The target was a homing endonuclease associated repeat-containing protein from Eubacteriales.

Target sequence: MENKTFQEGRSFNRKVIGRTKEALRALNVQFAQEHAEDSDDMLLEYVRQEAVRFGFTPNAGEIIGGAYISFRFGGWKHVIAAAGLPSPKRQRPITSRKIFQDEFERQTQLYARELRDQEAEEHPEKAGKP

Starting nanobody (VHH), numbered sequentially along its chain: QVQLQESGGGLEQPGGSLRLSCATSGVISNVVNMGWYRQAPGKQRELVATFGFEGAIKYADFVEGRFTISRDNAKNTVYLQMNGLRPEDTAVYYCHAKVYHRGSGGVVHYWGQGTQVTVSS

Folding the sequences together gives this model.
Amino acid sequence: MENKTFQEGRSFNRKVIGRTKEALRALNVQFAQEHAEDSDDMLLEYVRQEAVRFGFTPNAGEIIGGAYISFRFGGWKHVIAAAGLPSPKRQRPITSRKIFQDEFERQTQLYARELRDQEAEEHPEKAGKP
Amino acid sequence: QVQLQESGGGLEQPGGSLRLSCATSGVISNVVNMGWYRQAPGKQRELVATFGFEGAIKYADFVEGRFTISRDNAKNTVYLQMNGLRPEDTAVYYCHAKVYHRGSGGVVHYWGQGTQVTVSS
Repeated sequence: MENKTFQEGRSFNRKVIGRTKEALRALNVQFAQEHAEDSDDMLLEYVRQEAVRFGFTPNAGEIIGGAYISFRFGGWKHVIAAAGLPSPKRQRPITSRKIFQDEFERQTQLYARELRDQEAEEHPEKAGKP
Repeated sequence: QVQLQESGGGLEQPGGSLRLSCATSGVISNVVNMGWYRQAPGKQRELVATFGFEGAIKYADFVEGRFTISRDNAKNTVYLQMNGLRPEDTAVYYCHAKVYHRGSGGVVHYWGQGTQVTVSS
């Protein structure tokens, strides 16, 4: 037996996941635009700093700009080797999902606000009532 | 090692249309950006439109929806469809690419020879 609130919660989360993936793609595109002229050494130093900040060697999807940097070096394994970092472990720390989780939370707030604004536009007589 | 060749320029009336093409020759891999710049007499070269990483498209503000960049990956060709032409669009239009060559330490810029677009009242 499914109730309407449970189905609405799953639909909301699917929308937020989709928006989060799009937002992260946009951040990676922005990184590529801003860092297109960066030297290989500058890009590798950025990866090293991110590895220090996380406390482990990241995968490309775990840092902003990883997709562009992977493209530049012909694959993430080449980035890791050139940066002098140890190979990423198969078991990923829970914190490896931080950029996705942070963006998911942001998109949750944004999407919830958009739905409230849409409701107010469709039912202006309800907008001022508790 | 990479060569860019523009074509499709010419003389047009205000409100008219032109389609520019940029063909590439040589080994093209790891293209970071590719697109169009223009230079009017006495002015600095300025971006018109570009494809960037993962196909992201950017237009200069002065384009105002009048131009459309597109590409044919099978032919290694980039196009600029120019509609609603104005006398202010008169310039030499250059194809441009930023290309990363593995082991180079950075990107290399390539420019075509340019194609003249003239819009006269």

All structures and binding outcomes here were computed, and none has been tested by experiment.

The first variant combined N30Q in the nanobody's CDR1 with Y100S in its CDR3, and it was a better predicted binder than the starting design. Glutamine at position 30 rested against target F71, as asparagine had. The tyrosine at position 100 had lain against target D40 and R72, hydrogen bonding to D40, whereas serine hydrogen bonded to both the backbone and the side chain of R72. Binder F53 and E54 also gained contact with target N28 and V29, respectively. A small hydroxyl side chain may have fitted beside R72 more easily than a bulky ring, although the effects of the two mutations could not be separated. This variant became the working design.

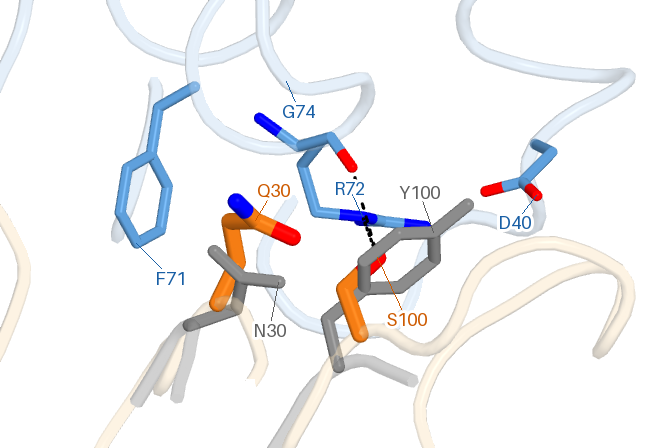
Y100S and N30Q beside target D40, F71, R72 and G74, with old side chains in gray, new ones in orange and target residues in blue. Only one of the repeated predictions is pictured each time, with dashes for its possible hydrogen bonds; only those that persist from model to model count as bonds in the text.

With K98L in CDR3, the nanobody was more likely to bind, by the model. Lysine had lain against target E37 and formed a salt bridge with it. Leucine gave up the charge pairing but stayed against E37 and reached target A36, which binder V32 now touched as well. An exposed salt bridge often yields little, because both charges must shed water to form it, so nonpolar contact with alanine and the carbon stem of glutamate was plausibly worth more. K98L was carried into the working design.

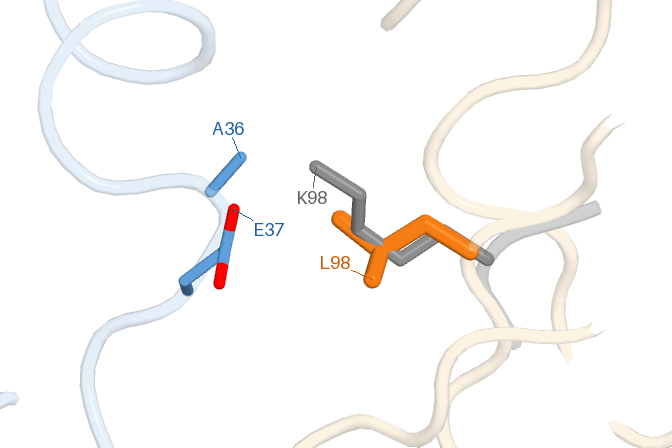
K98L with target A36 and E37.

Two CDR1 mutations, S29D and V31L, gave an about equally good predicted binder and were not kept. Neither serine nor aspartate at binder position 29 had a lasting contact with the target, and leucine at 31 only grazed target F71, as valine had. Elsewhere, binder E54 gained a salt bridge to target R25, while binder V107 lost contact with target R72. The mutated side chains seemed too peripheral to matter much.

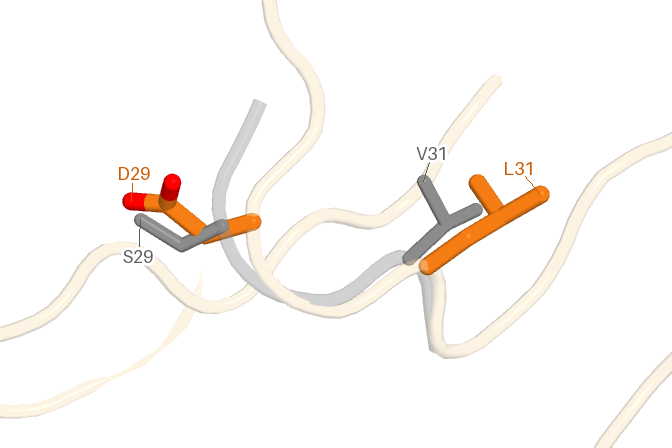
V31L and S29D, with no target residue near enough to be drawn.

Pairing V32W in CDR1 with F53V in CDR2 produced a far poorer predicted binder. In the working design, V32 sat against target A36 and Y68, and the ring of F53 lay on a hydrophobic patch formed by target A32, A67, Y68 and F71. The variant could not be placed reliably on the target. Tryptophan may have crowded its site, valine may have left the patch uncovered, or both. The pair was discarded.

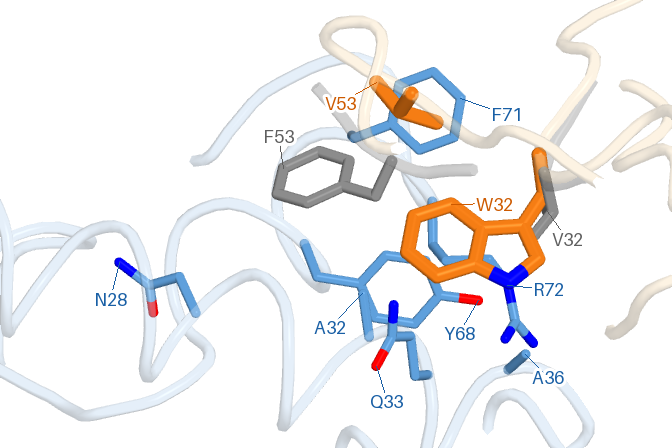
V32W and F53V superimposed on the working design's pose, with target N28, A32, Q33, A36, Y68, F71 and R72.

S104R in CDR3 left the modeled likelihood of binding essentially unchanged. Neither the serine nor the long, positively charged arginine engaged the target consistently, so the added charge apparently found no partner. The working design retained serine.

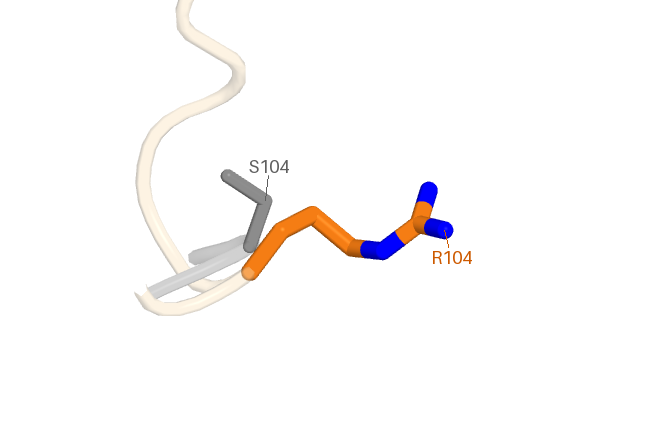
S104R, with no target residue in drawing range.

A variant carrying E54Q in CDR2 and L98A in CDR3 was less likely to bind, by the model, and was set aside. Position 54 merely brushed target V29, whether as glutamate or as glutamine. Alanine at 98 lost the hold that leucine had on target A36 and E37, and binder V107 parted from target R72. These contacts suggested that a methyl group was too short for the site, though a cost from neutralizing E54 could not be excluded.

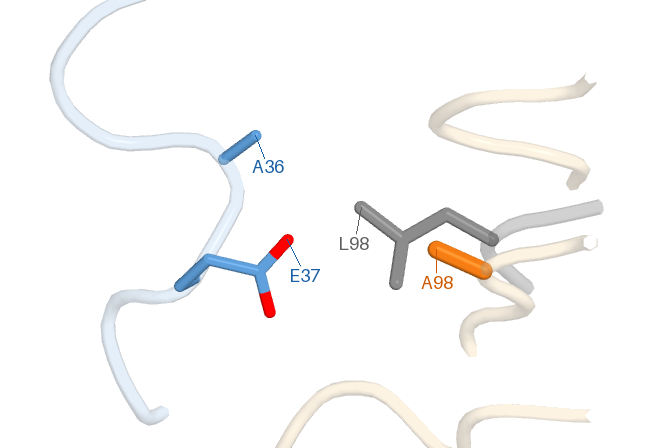
L98A beside target A36 and E37.

When V32T in CDR1 was combined with G106L in CDR3, the nanobody became a much poorer predicted binder. No dependable binding geometry emerged. Threonine resembles valine in shape but would bring a hydroxyl into the largely nonpolar contact with target A36 and Y68. G106 had skimmed target S39, D40 and R72, where there may have been no room for leucine. Either mutation could have been responsible, and neither was retained.

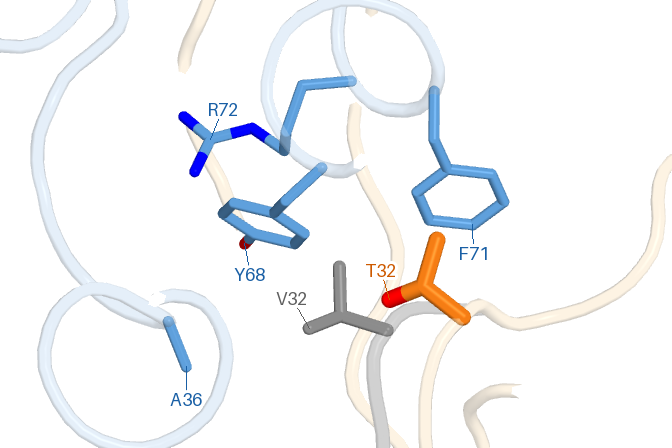
V32T laid onto the working design's pose, with target A36, Y68, F71 and R72.

A56G in CDR2 together with H109Y in CDR3 made binding far less likely, by the model. A56 had touched target V29, and H109 had hydrogen bonded to target E37. Glycine removed the contacting methyl group, and the longer tyrosine may have been unable to reproduce histidine's bond. The variant's position on the target was too uncertain to check either explanation, and the working design stood.

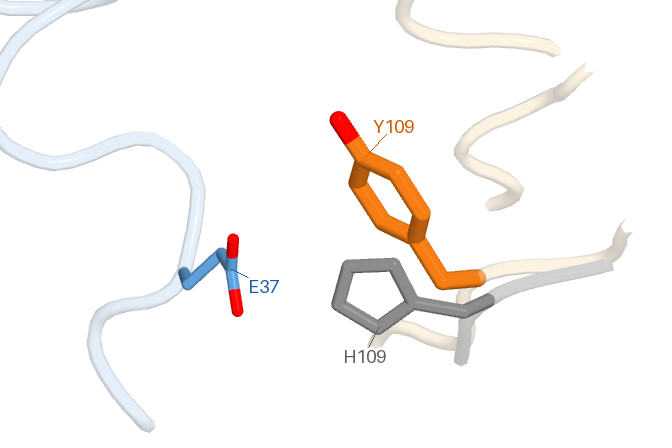
H109Y and target E37, with the variant overlaid on the working design's pose.

The combination of V31L in CDR1 and G55D in CDR2 was neither a better nor a poorer predicted binder. Residue 31 again made only glancing contact with target F71, and residue 55 had no persistent partner before or after mutation. Both positions appeared to accept a larger side chain without profiting from it, and the mutations were not adopted.

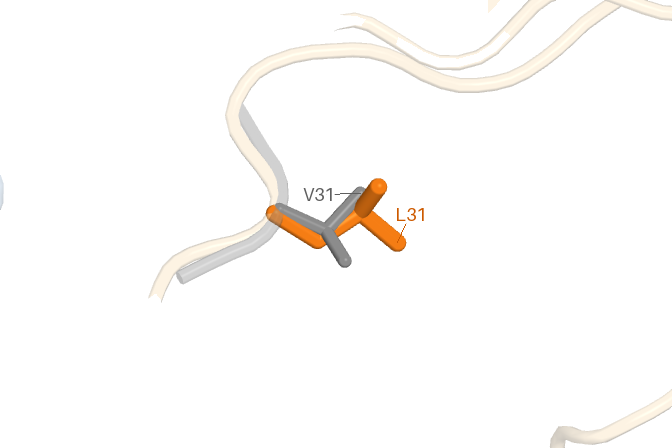
V31L, with no target residue close enough to show.

By the model, a variant with S104R and V107T, both in CDR3, was about as likely to bind as the working design. R104 still had no steady partner. Valine at 107 had rested on target E37 and R72, whereas threonine kept R72 and hydrogen bonded to target D40 through its backbone and side chain. The nanobody shifted, bringing its V32 against target F71 and R72 and its N33 into a hydrogen bond with the backbone of target A36. In exchange, binder V32 left A36, and binder L98 left both A36 and E37. Gains and losses seemed to cancel, and the variant was not taken forward.

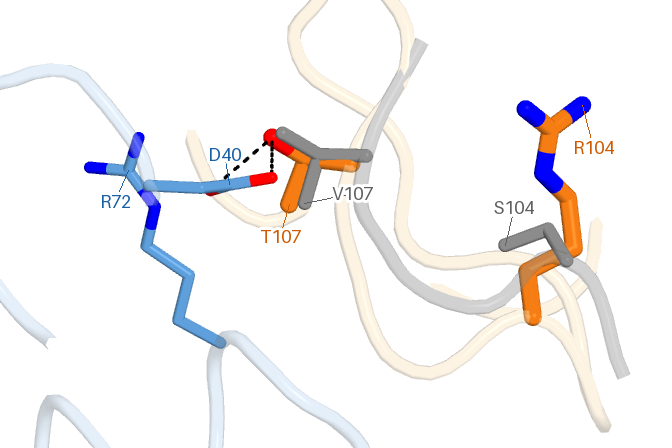
V107T and S104R with target D40 and R72, the working design superimposed on the new pose.

S100Y and H101R, neighbors in CDR3, yielded a poorer predicted binder and were dropped. The restored tyrosine regained its hydrogen bond to target D40 and its contact with D40 and R72, but serine's bond to the R72 backbone disappeared, as did the contact of binder V107 with R72. Position 101 had no stable contact as histidine or arginine. Tyrosine was therefore the likelier cause, although it was not tested alone.

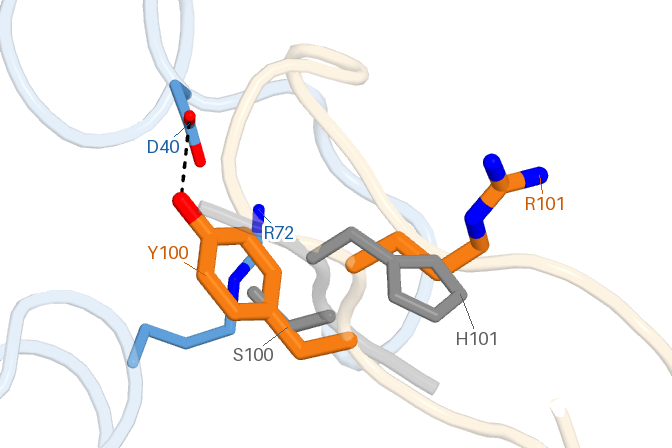
S100Y and H101R near target D40 and R72.

Introducing L98F and G106D into CDR3 left the nanobody much less likely to bind, by the model. Phenylalanine still lay against target A36 and E37, though binder V32 lost A36. Glycine at 106 had lightly touched target S39, D40 and R72, while aspartate brushed only S39. A carboxylate may have been unwelcome near this acidic stretch of the target, or the larger ring may have displaced V32, but the modest contact changes did not fully explain so large a decline. Neither mutation was kept.

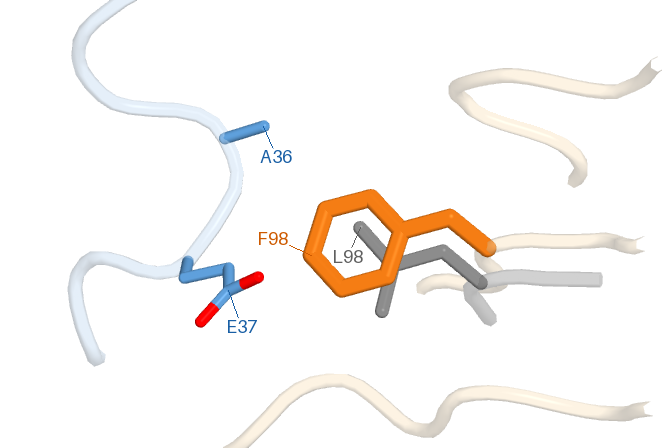
L98F against target A36 and E37.

The single CDR2 mutation F53L gave a far poorer predicted binder. Phenylalanine had spanned target A32, A67, Y68 and F71, and with leucine no convincing complex was found. Since leucine is also hydrophobic, the patch appeared to need something more specific, probably the reach and flat face of a ring meeting the target's own aromatic side chains. F53 stayed in the working design.

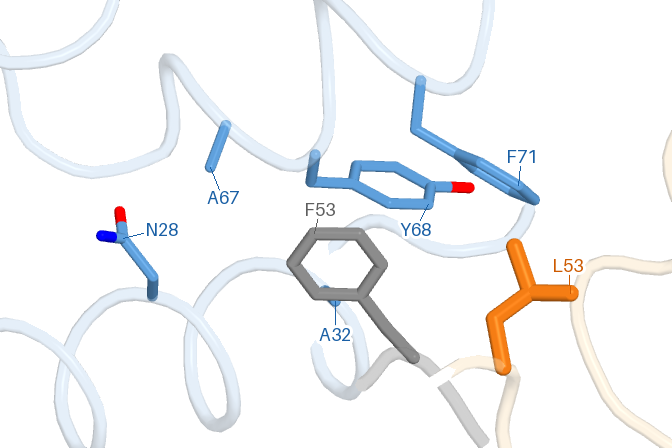
F53L placed in the working design's pose, among target N28, A32, A67, Y68 and F71.

With V32L in CDR1 and G105D in CDR3, binding was far less likely, by the model. Leucine at 32 met target F71 instead of A36 and Y68. G105 had formed a backbone-to-backbone hydrogen bond with target D40; aspartate still bonded to that backbone but put its negative charge close to target D40 and D41. Binder F53 gained target V29, while binder L98 and V107 lost target E37 and R72, respectively. Charge repulsion and a poor fit at position 32 were both plausible causes, and the variant was rejected.

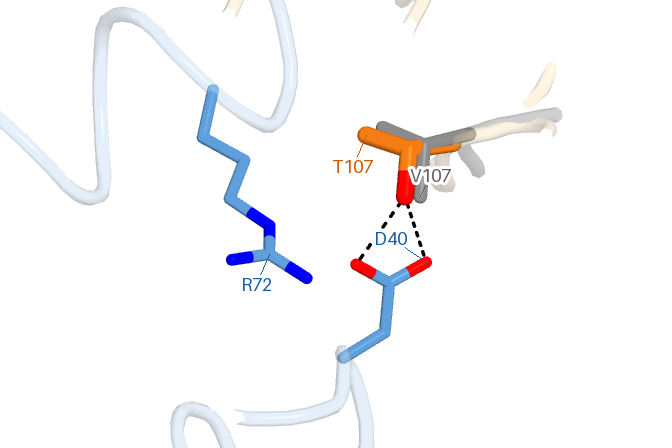
V107T with target D40 and R72, the working design overlaid on the new pose.

That variant had been preceded by a test of V107T alone in CDR3, which was a comparable predicted binder to the working design and was not kept. Threonine traded valine's contact with target E37 for contact and hydrogen bonds with D40, while staying against R72. The nanobody again shifted: its V32 moved from target A36 to F71 and R72, its L47 reached E37, and its L98 lost A36 and E37. New polar bonds apparently only offset the lost packing.

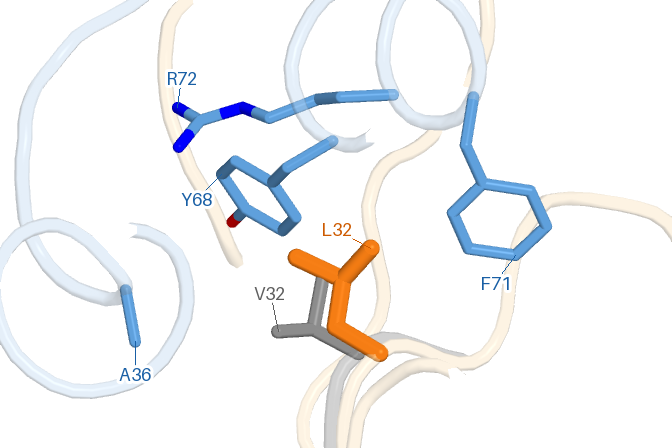
V32L with target A36, Y68, F71 and R72.

F53I in CDR2 made the nanobody a much poorer predicted binder, and phenylalanine was retained. The variant had no reliable placement, so nothing could be seen to replace the ring's contacts with target A32, A67, Y68 and F71. Isoleucine thus fared like leucine, strengthening the inference that a branched aliphatic side chain could not cover this patch.

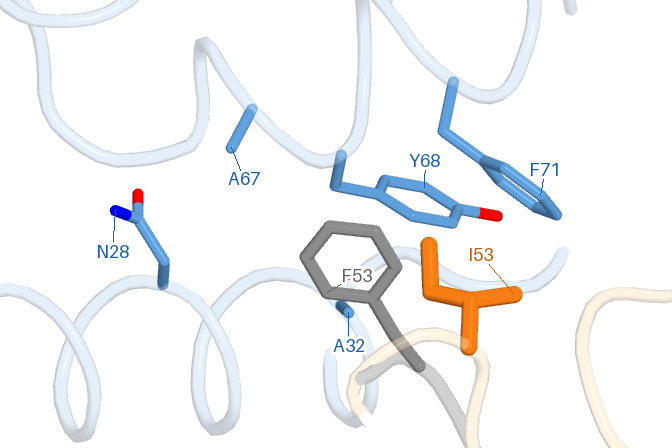
F53I superimposed on the working design's pose, with target N28, A32, A67, Y68 and F71.

The adjacent CDR3 mutations G106Q and V107H made binding much less likely, by the model, and were discarded. Glycine had passed close to target S39, D40 and R72, and valine had rested on E37 and R72. The variant settled into no trustworthy arrangement. Both mutations added bulk where the loop approached the target, so crowding was a reasonable explanation, though it could not be assigned to either one.

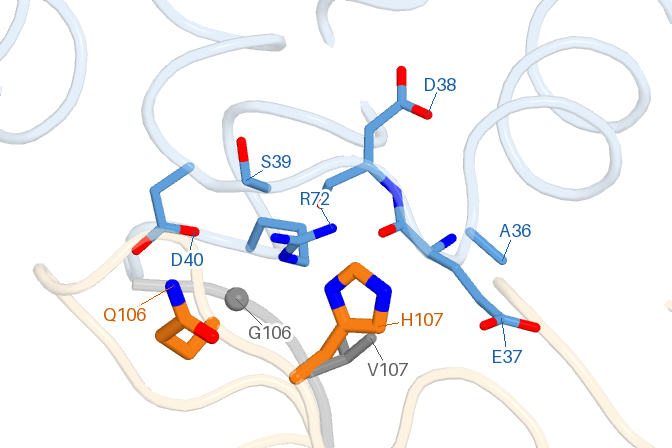
V107H and G106Q laid onto the working design's pose, with target A36, E37, D38, S39, D40 and R72.

Q30G in CDR1 with S100Y in CDR3 gave a poorer predicted binder, which was not adopted. Glycine kept only a trace of glutamine's contact with target F71. Tyrosine again lay against target D40 and R72, bonding to D40 in place of serine's bond to the R72 backbone. The nanobody shifted, and its V107 lost R72. Both returns to tyrosine had thus accompanied that loss and a decline, which suggested a preference for serine, although each came with another mutation.

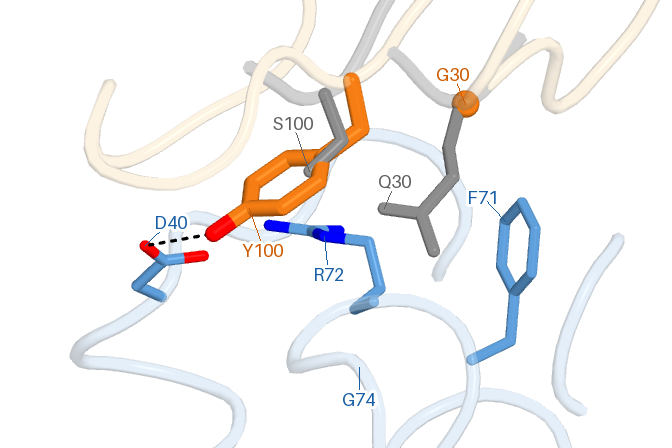
S100Y and Q30G with target D40, F71, R72 and G74.

The best design overall carried N30Q, K98L and Y100S. It was a far better predicted binder than the starting nanobody, and its interface was modeled with moderate confidence.

Final sequence: QVQLQESGGGLEQPGGSLRLSCATSGVISQVVNMGWYRQAPGKQRELVATFGFEGAIKYADFVEGRFTISRDNAKNTVYLQMNGLRPEDTAVYYCHALVSHRGSGGVVHYWGQGTQVTVSS

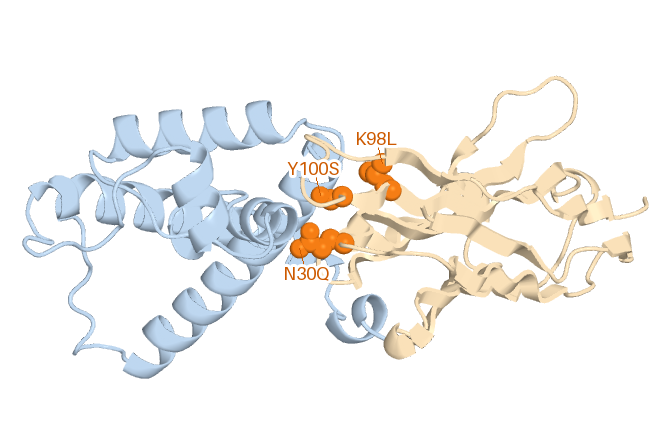
The final complex, with the target in pale blue, the nanobody in pale orange and the side chains that differ from the start as orange spheres.

For this target, the predictions favored an aromatic ring at binder position 53, covering the helical patch of target A32, A67, Y68 and F71, and leucine rather than lysine at binder position 98, against target A36 and E37. Single mutations supported both preferences. Paired mutations pointed, less firmly, to a compact nonpolar valine at binder position 32, a small serine at 100 bonding to the backbone of target R72, and glycines at 105 and 106 where CDR3 passed target D40. Binder Q30 on target F71, binder A56 on target V29 and binder H109 bonded to target E37 completed the favored interface, along with valine or threonine at binder position 107.

The predictions argued most clearly against branched aliphatic replacements for F53. They also disfavored variants that enlarged V32 or made it polar, shortened L98 to alanine, changed A56 and H109 together, or put bulk or negative charge in place of the glycines at 105 and 106. The mutations tried at binder positions 29, 31, 55 and 104 were tolerated but offered no predicted gain.